Designing a nanobody against an Ideonella monooxygenase

The nanobody covers a surface made of a short helix, the loops on either side of it and the start of the following strand. This patch belongs to an antibiotic biosynthesis monooxygenase from Ideonella sp. All structures and outcomes here are computed predictions rather than measurements, and real binding may differ.

Target sequence: MTPALEDVATTFPDDLAKAVFRVDKFIVPGPSLPAFFAKMHEIQQVVRQMPGCRRDLLLQQSGGAGEFNVVRIIEWASTEAVESAIATMQRRFKEEGFDPTAFFVQHLGAKTDFGLYRVA

Starting nanobody: QVQLQESGGGLVQPGGSLRLSCAASGRTSSAYYMSWFRQAPGKEREFVATASWDGSRTFYADSVQGRFTVSRDNAKNTVYLQMNSLKPEDTAVYYCAIIQKGPGGSYEFYWGQGTQVTVSS

A model of the two together, with the target as the first chain:
Amino acid sequence: MTPALEDVATTFPDDLAKAVFRVDKFIVPGPSLPAFFAKMHEIQQVVRQMPGCRRDLLLQQSGGAGEFNVVRIIEWASTEAVESAIATMQRRFKEEGFDPTAFFVQHLGAKTDFGLYRVA
Amino acid sequence: QVQLQESGGGLVQPGGSLRLSCAASGRTSSAYYMSWFRQAPGKEREFVATASWDGSRTFYADSVQGRFTVSRDNAKNTVYLQMNSLKPEDTAVYYCAIIQKGPGGSYEFYWGQGTQVTVSS
């Protein structure tokens, strides 16, 4: 009985070592927050069901001196999961007639900062 | 390296019309949006209208829908904003902007200097 429990317990550290975190940072004007969050929540509902998506967090700044007041963090199981998700979302946006650039123009009017990260 | 030059602002009566122009220089070939924003005294800058590089997609703020038209002249590398049925609430400095992706896929905005539009009786 003990070996099976130890095997389960050691699986999670290896999975985290391969994880890729996509971190998207935004500067969202106050009047735009309701529409921005509504669209992000809609996208999150789709992304959370994708293979390899472990978490999708949309964060609003509650303190600190950082210039970005909204941050989205998505934990993916692997690089392959991230690449597959990007391709899937690009295809879905095209089919739906949704243009992310146009949306950002309409609601942000400021730079963004998108990046991929691994556990150090 | 991208430079934006707005022109066409001025003083106009309510109900009147005005046409803004924005000439772009130094831009590279890529799909991007050319946009109009405005800022009234004491207010945050707000989106007005945008057009895709090829002009196939346009979007407007609700407050200007049906009164303003964005269009392009590819030969002159210029975007226009035709403003009809102007209201005192349209008084603002109007800014031209280009949105494009920078290194790493993030979006950057490049801004013109602005042109004043004043709607007053």

Residues are numbered sequentially along each chain, not by an antibody scheme. At the start, the binder's framework and its three binding loops (CDR1, CDR2 and CDR3) gather around the helix carrying target Thr101, Ala102 and Val105. CDR3 also runs alongside target Thr112 and Phe114. Each trial makes one or more swaps in the running best, which is initially this starting design.

1. Would G104L be a gain or a loss for binding? Neither, by prediction, so the running best stays. In CDR3, glycine only grazes target Phe114. Leucine lies against target Phe114, Gly115 and Leu116, and its backbone hydrogen-bonds to target Arg22. However, binder Ser106 trades its hydrogen bond to Phe114 for packing, and binder Tyr107 loses touch with that residue, so the changes may cancel.

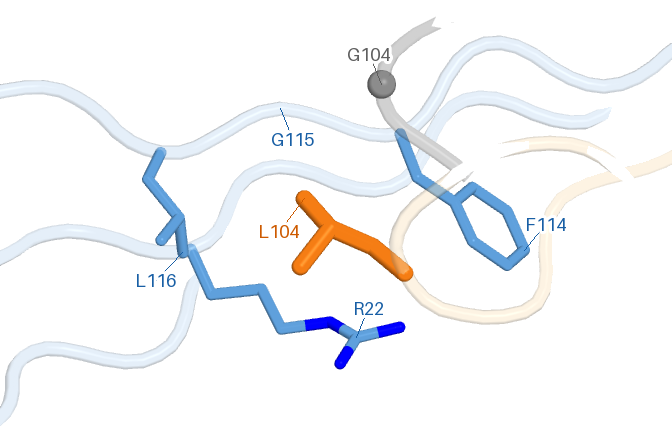
G104L beside target Arg22, Phe114, Gly115 and Leu116, with the old side chain overlaid in gray, the new one in orange and the target residues in blue. Each close-up shows one of several predicted models, with close polar atoms joined by dashes; a bond that most other predictions lack is treated as absent in the text.

2. Would E108L with F109P disrupt binding? Yes, severe disruption is predicted, and both are dropped. In CDR3, Glu108 hardly meets target Lys111, but Phe109 rests on target Val105, Gly109 and Ala110. The variant cannot be placed reliably on the target. Proline removes the ring and constrains the backbone, a plausible cause, though the two swaps are not separated.

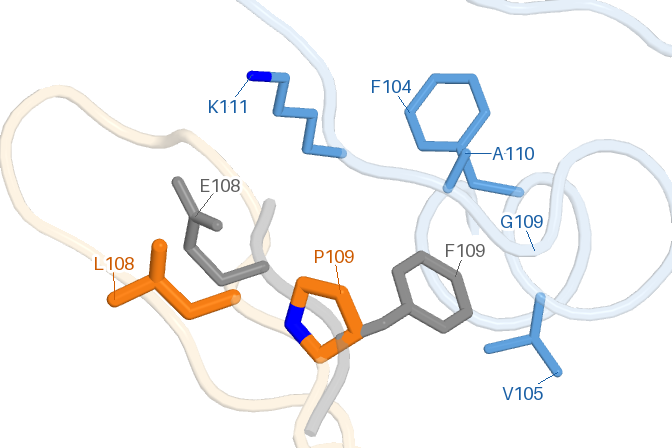
F109P and E108L overlaid on the earlier pose, near target Val105, Gly109, Ala110 and Lys111.

3. Is Y33F with G105S favourable or unfavourable for binding? Strongly unfavourable in the model, so neither is kept. Tyr33 in CDR1 hydrogen-bonds to target Asp99 and lies against it, Thr101 and Ala102, while Gly105 in CDR3 brushes target Phe114. No dependable complex emerges. The missing hydroxyl, a less flexible CDR3 or both could be responsible.

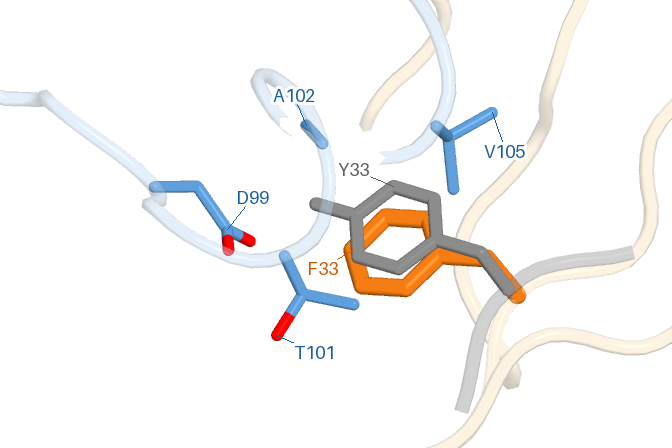
Y33F overlaid on the earlier pose, near target Asp99, Thr101, Ala102 and Val105.

4. Would T50I, G105M and Y107N together be a gain or a loss? A large predicted loss, and the set is discarded. Thr50 in CDR2 touches target Val105. Tyr107 in CDR3 fits against target Thr101, Phe104 and Phe114 and hydrogen-bonds to Thr101. The variant's placement is uncertain. Small, polar asparagine probably suits that greasy patch poorly, although added bulk at binder positions 50 and 105 may also hurt.

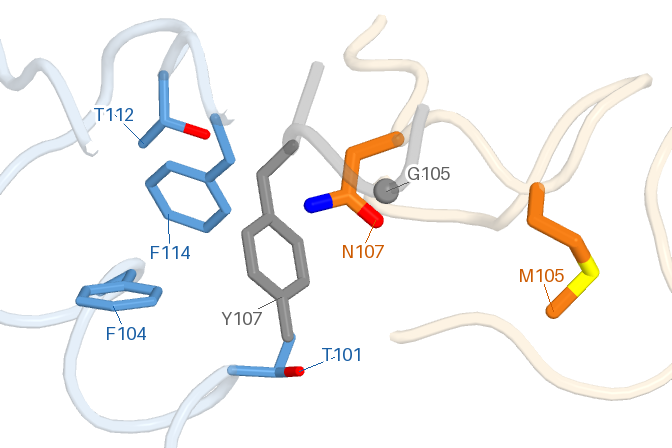
Y107N and G105M on the earlier pose, with target Thr101, Phe104, Thr112 and Phe114.

5. Would I99L with Y107S disrupt binding? Yes, binding is expected to suffer badly, and the starting design remains the running best. The model finds no convincing arrangement for the pair of proteins. Serine is probably too small to cover the target phenylalanines as binder Tyr107 does. Leucine also reshapes CDR3 where Ile99 meets target Val105, so the blame may be shared.

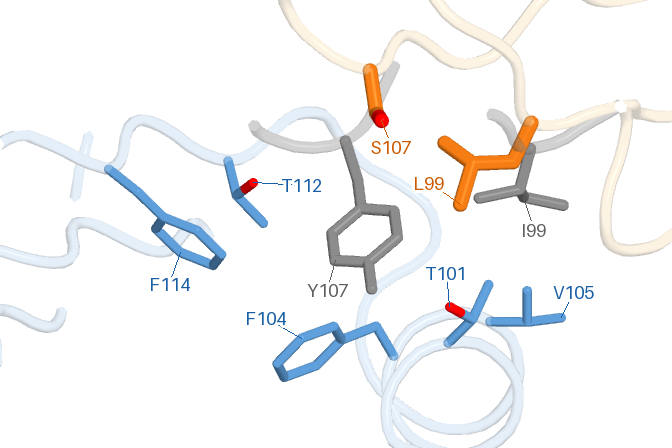
Y107S and I99L on the earlier pose, with target Thr101, Phe104, Val105 and Phe114.

6. Is Y107L favourable or unfavourable? Favourable, by prediction, and it joins the running best. Leucine gives up tyrosine's hydrogen bond to target Thr101 and its contact with target Phe114. It still nestles against target Thr101 and Phe104 and keeps the backbone hydrogen bonds to target Thr112. This suggests that the site needs a well-fitting nonpolar side chain and can do without a ring or hydroxyl.

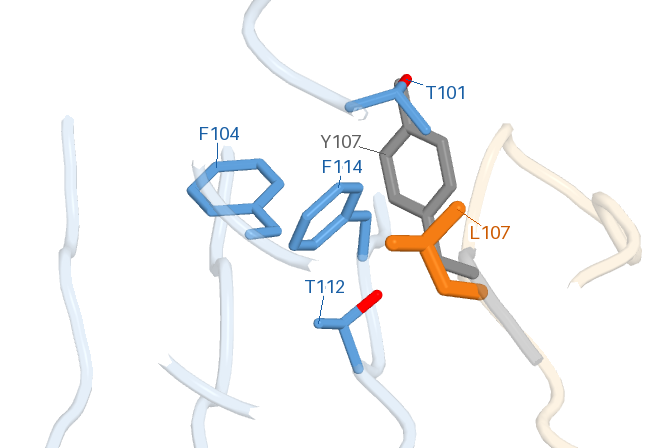
Y107L with target Thr101, Phe104, Thr112 and Phe114.

7. Would L107H with F109W be a gain or a loss? A heavy loss in the model, and neither swap survives. With no trustworthy complex, only the old contacts offer clues. Histidine brings polarity to where leucine meets target Thr101 and Phe104. Tryptophan may be too large for phenylalanine's place against target Val105, Gly109 and Ala110.

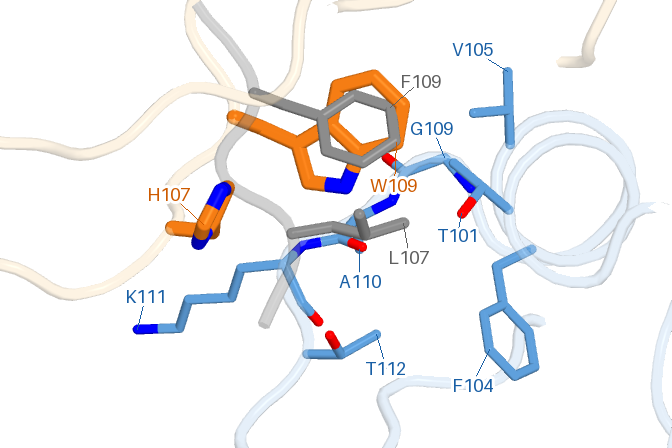
L107H and F109W on the earlier pose, with target Thr101, Phe104, Val105, Gly109 and Ala110.

8. Would F109Y alone disrupt binding? Yes, predicted binding falls sharply, so phenylalanine stays. One added hydroxyl is enough to leave the binder without a reliable placement. The original ring sits against target Val105, Gly109 and Ala110, where there may be neither room for an extra atom nor a partner for a buried polar group.

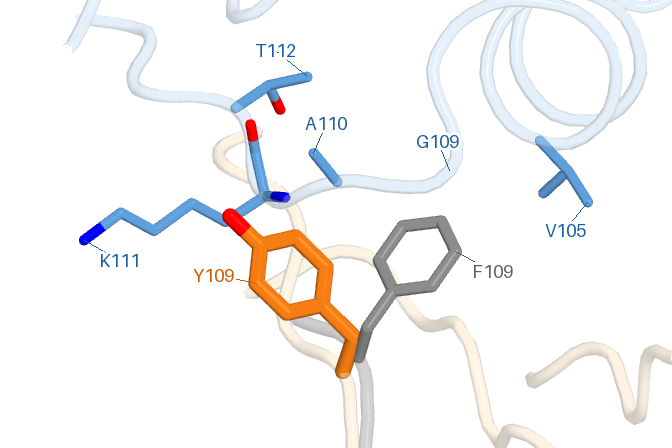
F109Y on the earlier pose, with target Val105, Gly109, Ala110, Lys111 and Thr112.

9. Is R57N with F109Y favourable or unfavourable? It is computed to be very unfavourable, and both are dropped. In the running best, Arg57 in CDR2 forms a salt bridge with target Asp99, which neutral asparagine cannot do. The complex is again uncertain. Since F109Y has that effect by itself, little can be learned here about R57N.

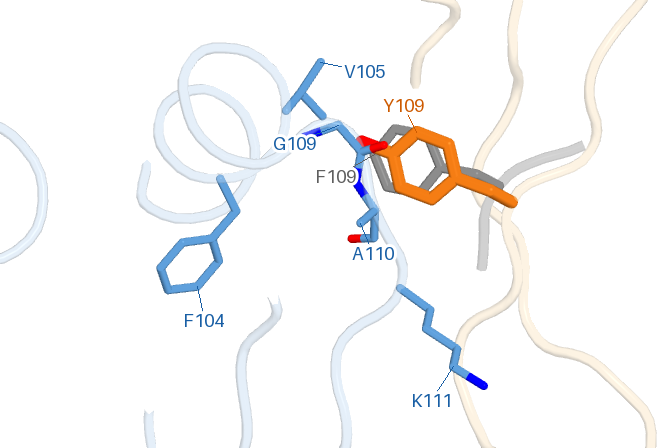
F109Y on the earlier pose, with target Phe104, Val105, Gly109, Ala110 and Lys111.

10. Would Y33H, S35N and L107Y be a gain or a loss? A large loss is predicted, and the running best is unchanged. No clear binding arrangement appears. Restoring binder Tyr107 undoes an earlier gain, but the starting design tolerates that residue, so the CDR1 swaps probably contribute. Histidine may not reproduce Tyr33's hydrogen bond to target Asp99, and asparagine adds bulk where Ser35 skims target Val105.

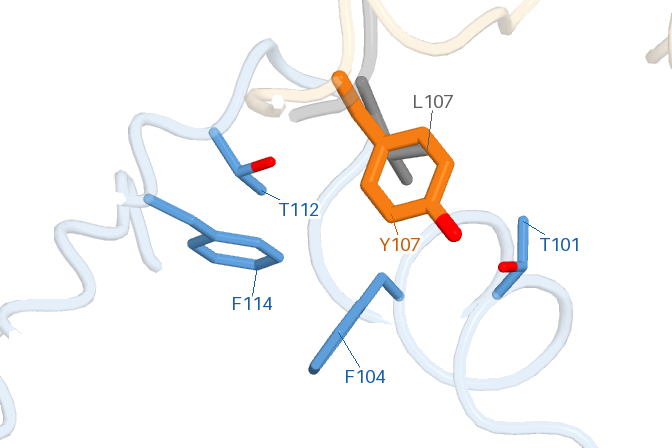
L107Y on the earlier pose, with target Thr101, Phe104, Thr112 and Phe114.

11. Would I99V with G104L disrupt binding? No, the pair enhances predicted binding, and both are carried forward. Valine keeps isoleucine's contact with target Val105. Binder Leu104 again covers target Phe114, Gly115 and Leu116, far more than glycine reaches, with a backbone hydrogen bond to target Arg22. G104L looks neutral in trial 1, so the gain may come from valine, from the pairing, or from Leu104 now working alongside binder Leu107.

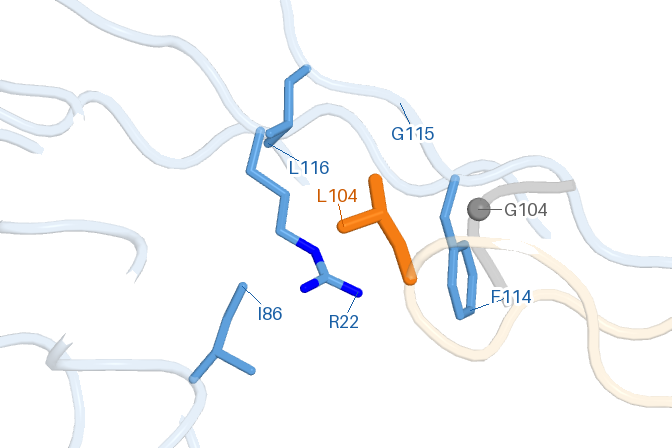
G104L with target Arg22, Ile86, Phe114, Gly115 and Leu116.

12. Is L104F with F109I favourable or unfavourable? Unfavourable in the prediction, so neither is kept. Binder Phe104 makes the same contacts as leucine, while binder Ile109 holds on to target Gly109 and Ala110 but no longer reaches Val105. That gap may explain the decline, even though binder Leu107 now touches target Val105 and binder Tyr32 gains a hydrogen bond to target Asp99.

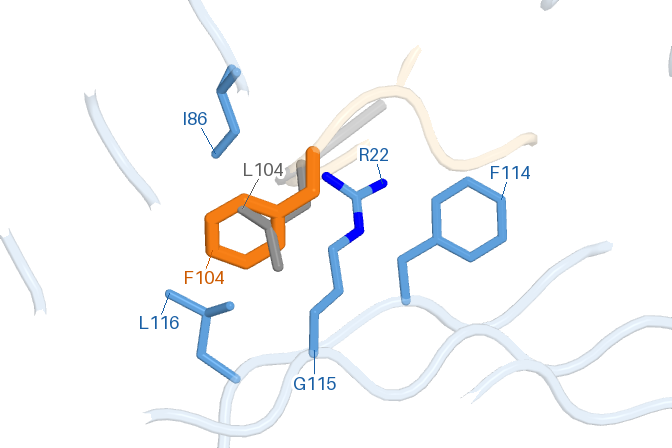
L104F with target Arg22, Ile86, Phe114, Gly115 and Leu116.

13. Would L104W with F109L be a gain or a loss? A large computed loss, and both are discarded. Tryptophan keeps leucine's contacts and adds target Ile86. Binder Leu109, however, retains only target Ala110, losing Val105 and Gly109, and binder Tyr33 parts from target Thr101. Wider coverage at one position seems not to offset thinner packing elsewhere, though tryptophan's bulk could itself be harmful.

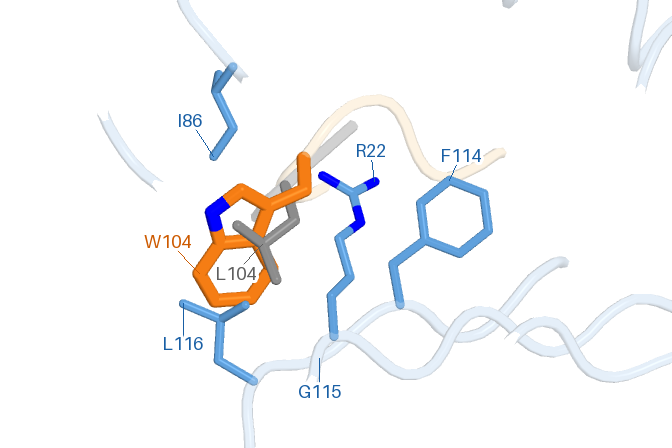
L104W with target Arg22, Ile86, Phe114, Gly115 and Leu116.

14. Would Y33E with R57K disrupt binding? Yes, weaker binding is expected, and the running best stands. Glutamate only grazes target Thr101 and lysine finds no lasting contact, so both the hydrogen bond and the salt bridge to target Asp99 disappear. Binder Thr50 also leaves target Val105. Aspartate may repel the new glutamate, and lysine's positive charge does not preserve arginine's role in this setting.

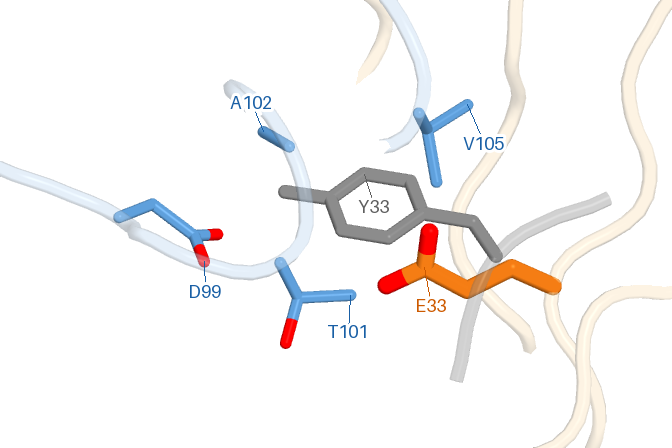
Y33E with target Asp99, Thr101, Ala102 and Val105.

15. Is S30G favourable or unfavourable? Neither; it looks neutral in the model and is not adopted. This CDR1 position makes no consistent contact with the target as serine or as glycine, which may be why it matters little. Binder Ser106 regains its hydrogen bond to the backbone of target Phe114, without evident benefit.

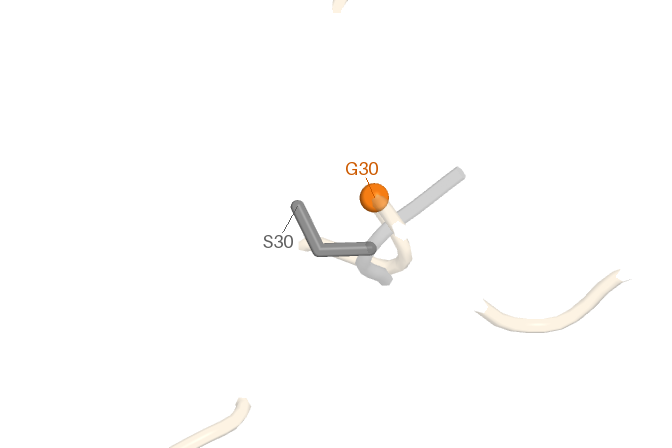
S30G, with no target residue near enough to draw.

16. Would S29F, A31K and G102R be a gain or a loss? A predicted gain, and all three enter the running best. None of these positions, two in CDR1 and one in CDR3, steadily touches the target before or after. Elsewhere, binder Phe59 exchanges target Gln106 for Asp99, binder Arg57 loses its packing against Asp99, and binder Ser106 recovers its hydrogen bond to target Phe114. These contacts do not explain the gain, and no single swap can be credited.

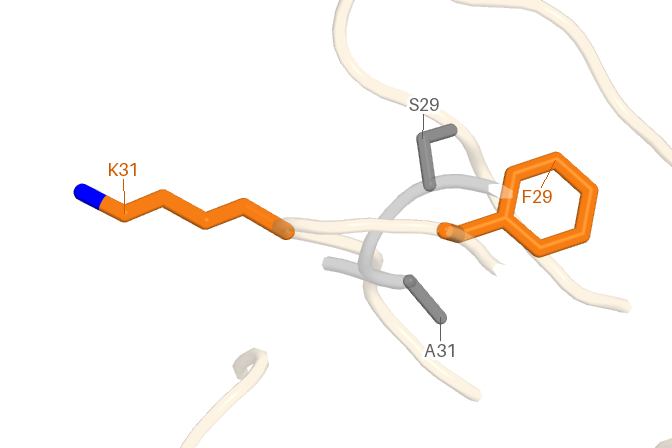
S29F and A31K, with no target residue near enough to draw.

17. Would Y33D disrupt binding? Yes, modelled binding weakens, so tyrosine stays. Aspartate loses all of tyrosine's contacts with target Asp99, Thr101 and Ala102. Binder Thr50 and Phe59 also come away from target Val105 and Asp99, respectively. A short acidic side chain probably cannot cover the helix and sits poorly near another acid, in keeping with the glutamate in trial 14.

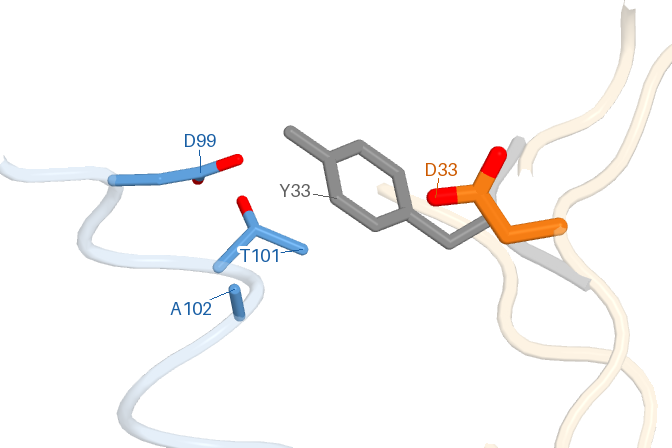
Y33D with target Asp99, Thr101 and Ala102.

The best design overall comes from trial 16 and carries S29F, A31K, I99V, G102R, G104L and Y107L. It is predicted to bind far better than the starting design, and its interface is modelled with confidence.

Final nanobody: QVQLQESGGGLVQPGGSLRLSCAASGRTFSKYYMSWFRQAPGKEREFVATASWDGSRTFYADSVQGRFTVSRDNAKNTVYLQMNSLKPEDTAVYYCAIVQKRPLGSLEFYWGQGTQVTVSS

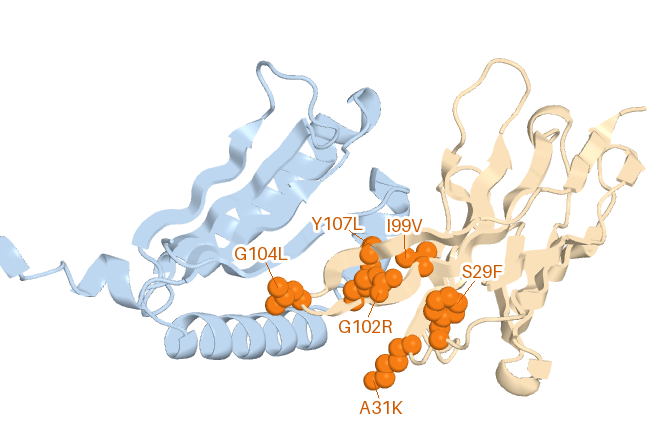
The whole final complex, with the target in pale blue, the binder in pale orange and the side chains that differ from the start as orange spheres.

The predictions favour a binder that wraps the target helix in closely fitting nonpolar side chains. Binder Phe37, Phe47, Thr50, Val99 and Phe109 surround target Val105. Phenylalanine is preferred at binder position 109: every variant replacing it fares worse, although only tyrosine is tested alone. At binder position 107, leucine suits target Thr101 and Phe104 while the backbone pairs with target Thr112. Leucine at binder position 104 extends the interface along target Phe114 to Leu116, though a benefit appears only in combination.

At the polar edge, the predictions favour binder Tyr33 and Arg57, which give target Asp99 a hydrogen bond and a salt bridge. They argue against acids at binder position 33 and a hydroxyl on the ring at 109. Less directly, because those swaps come in combinations, they also argue against small or polar replacements for binder Leu107 and against shrinking or enlarging binder Phe109.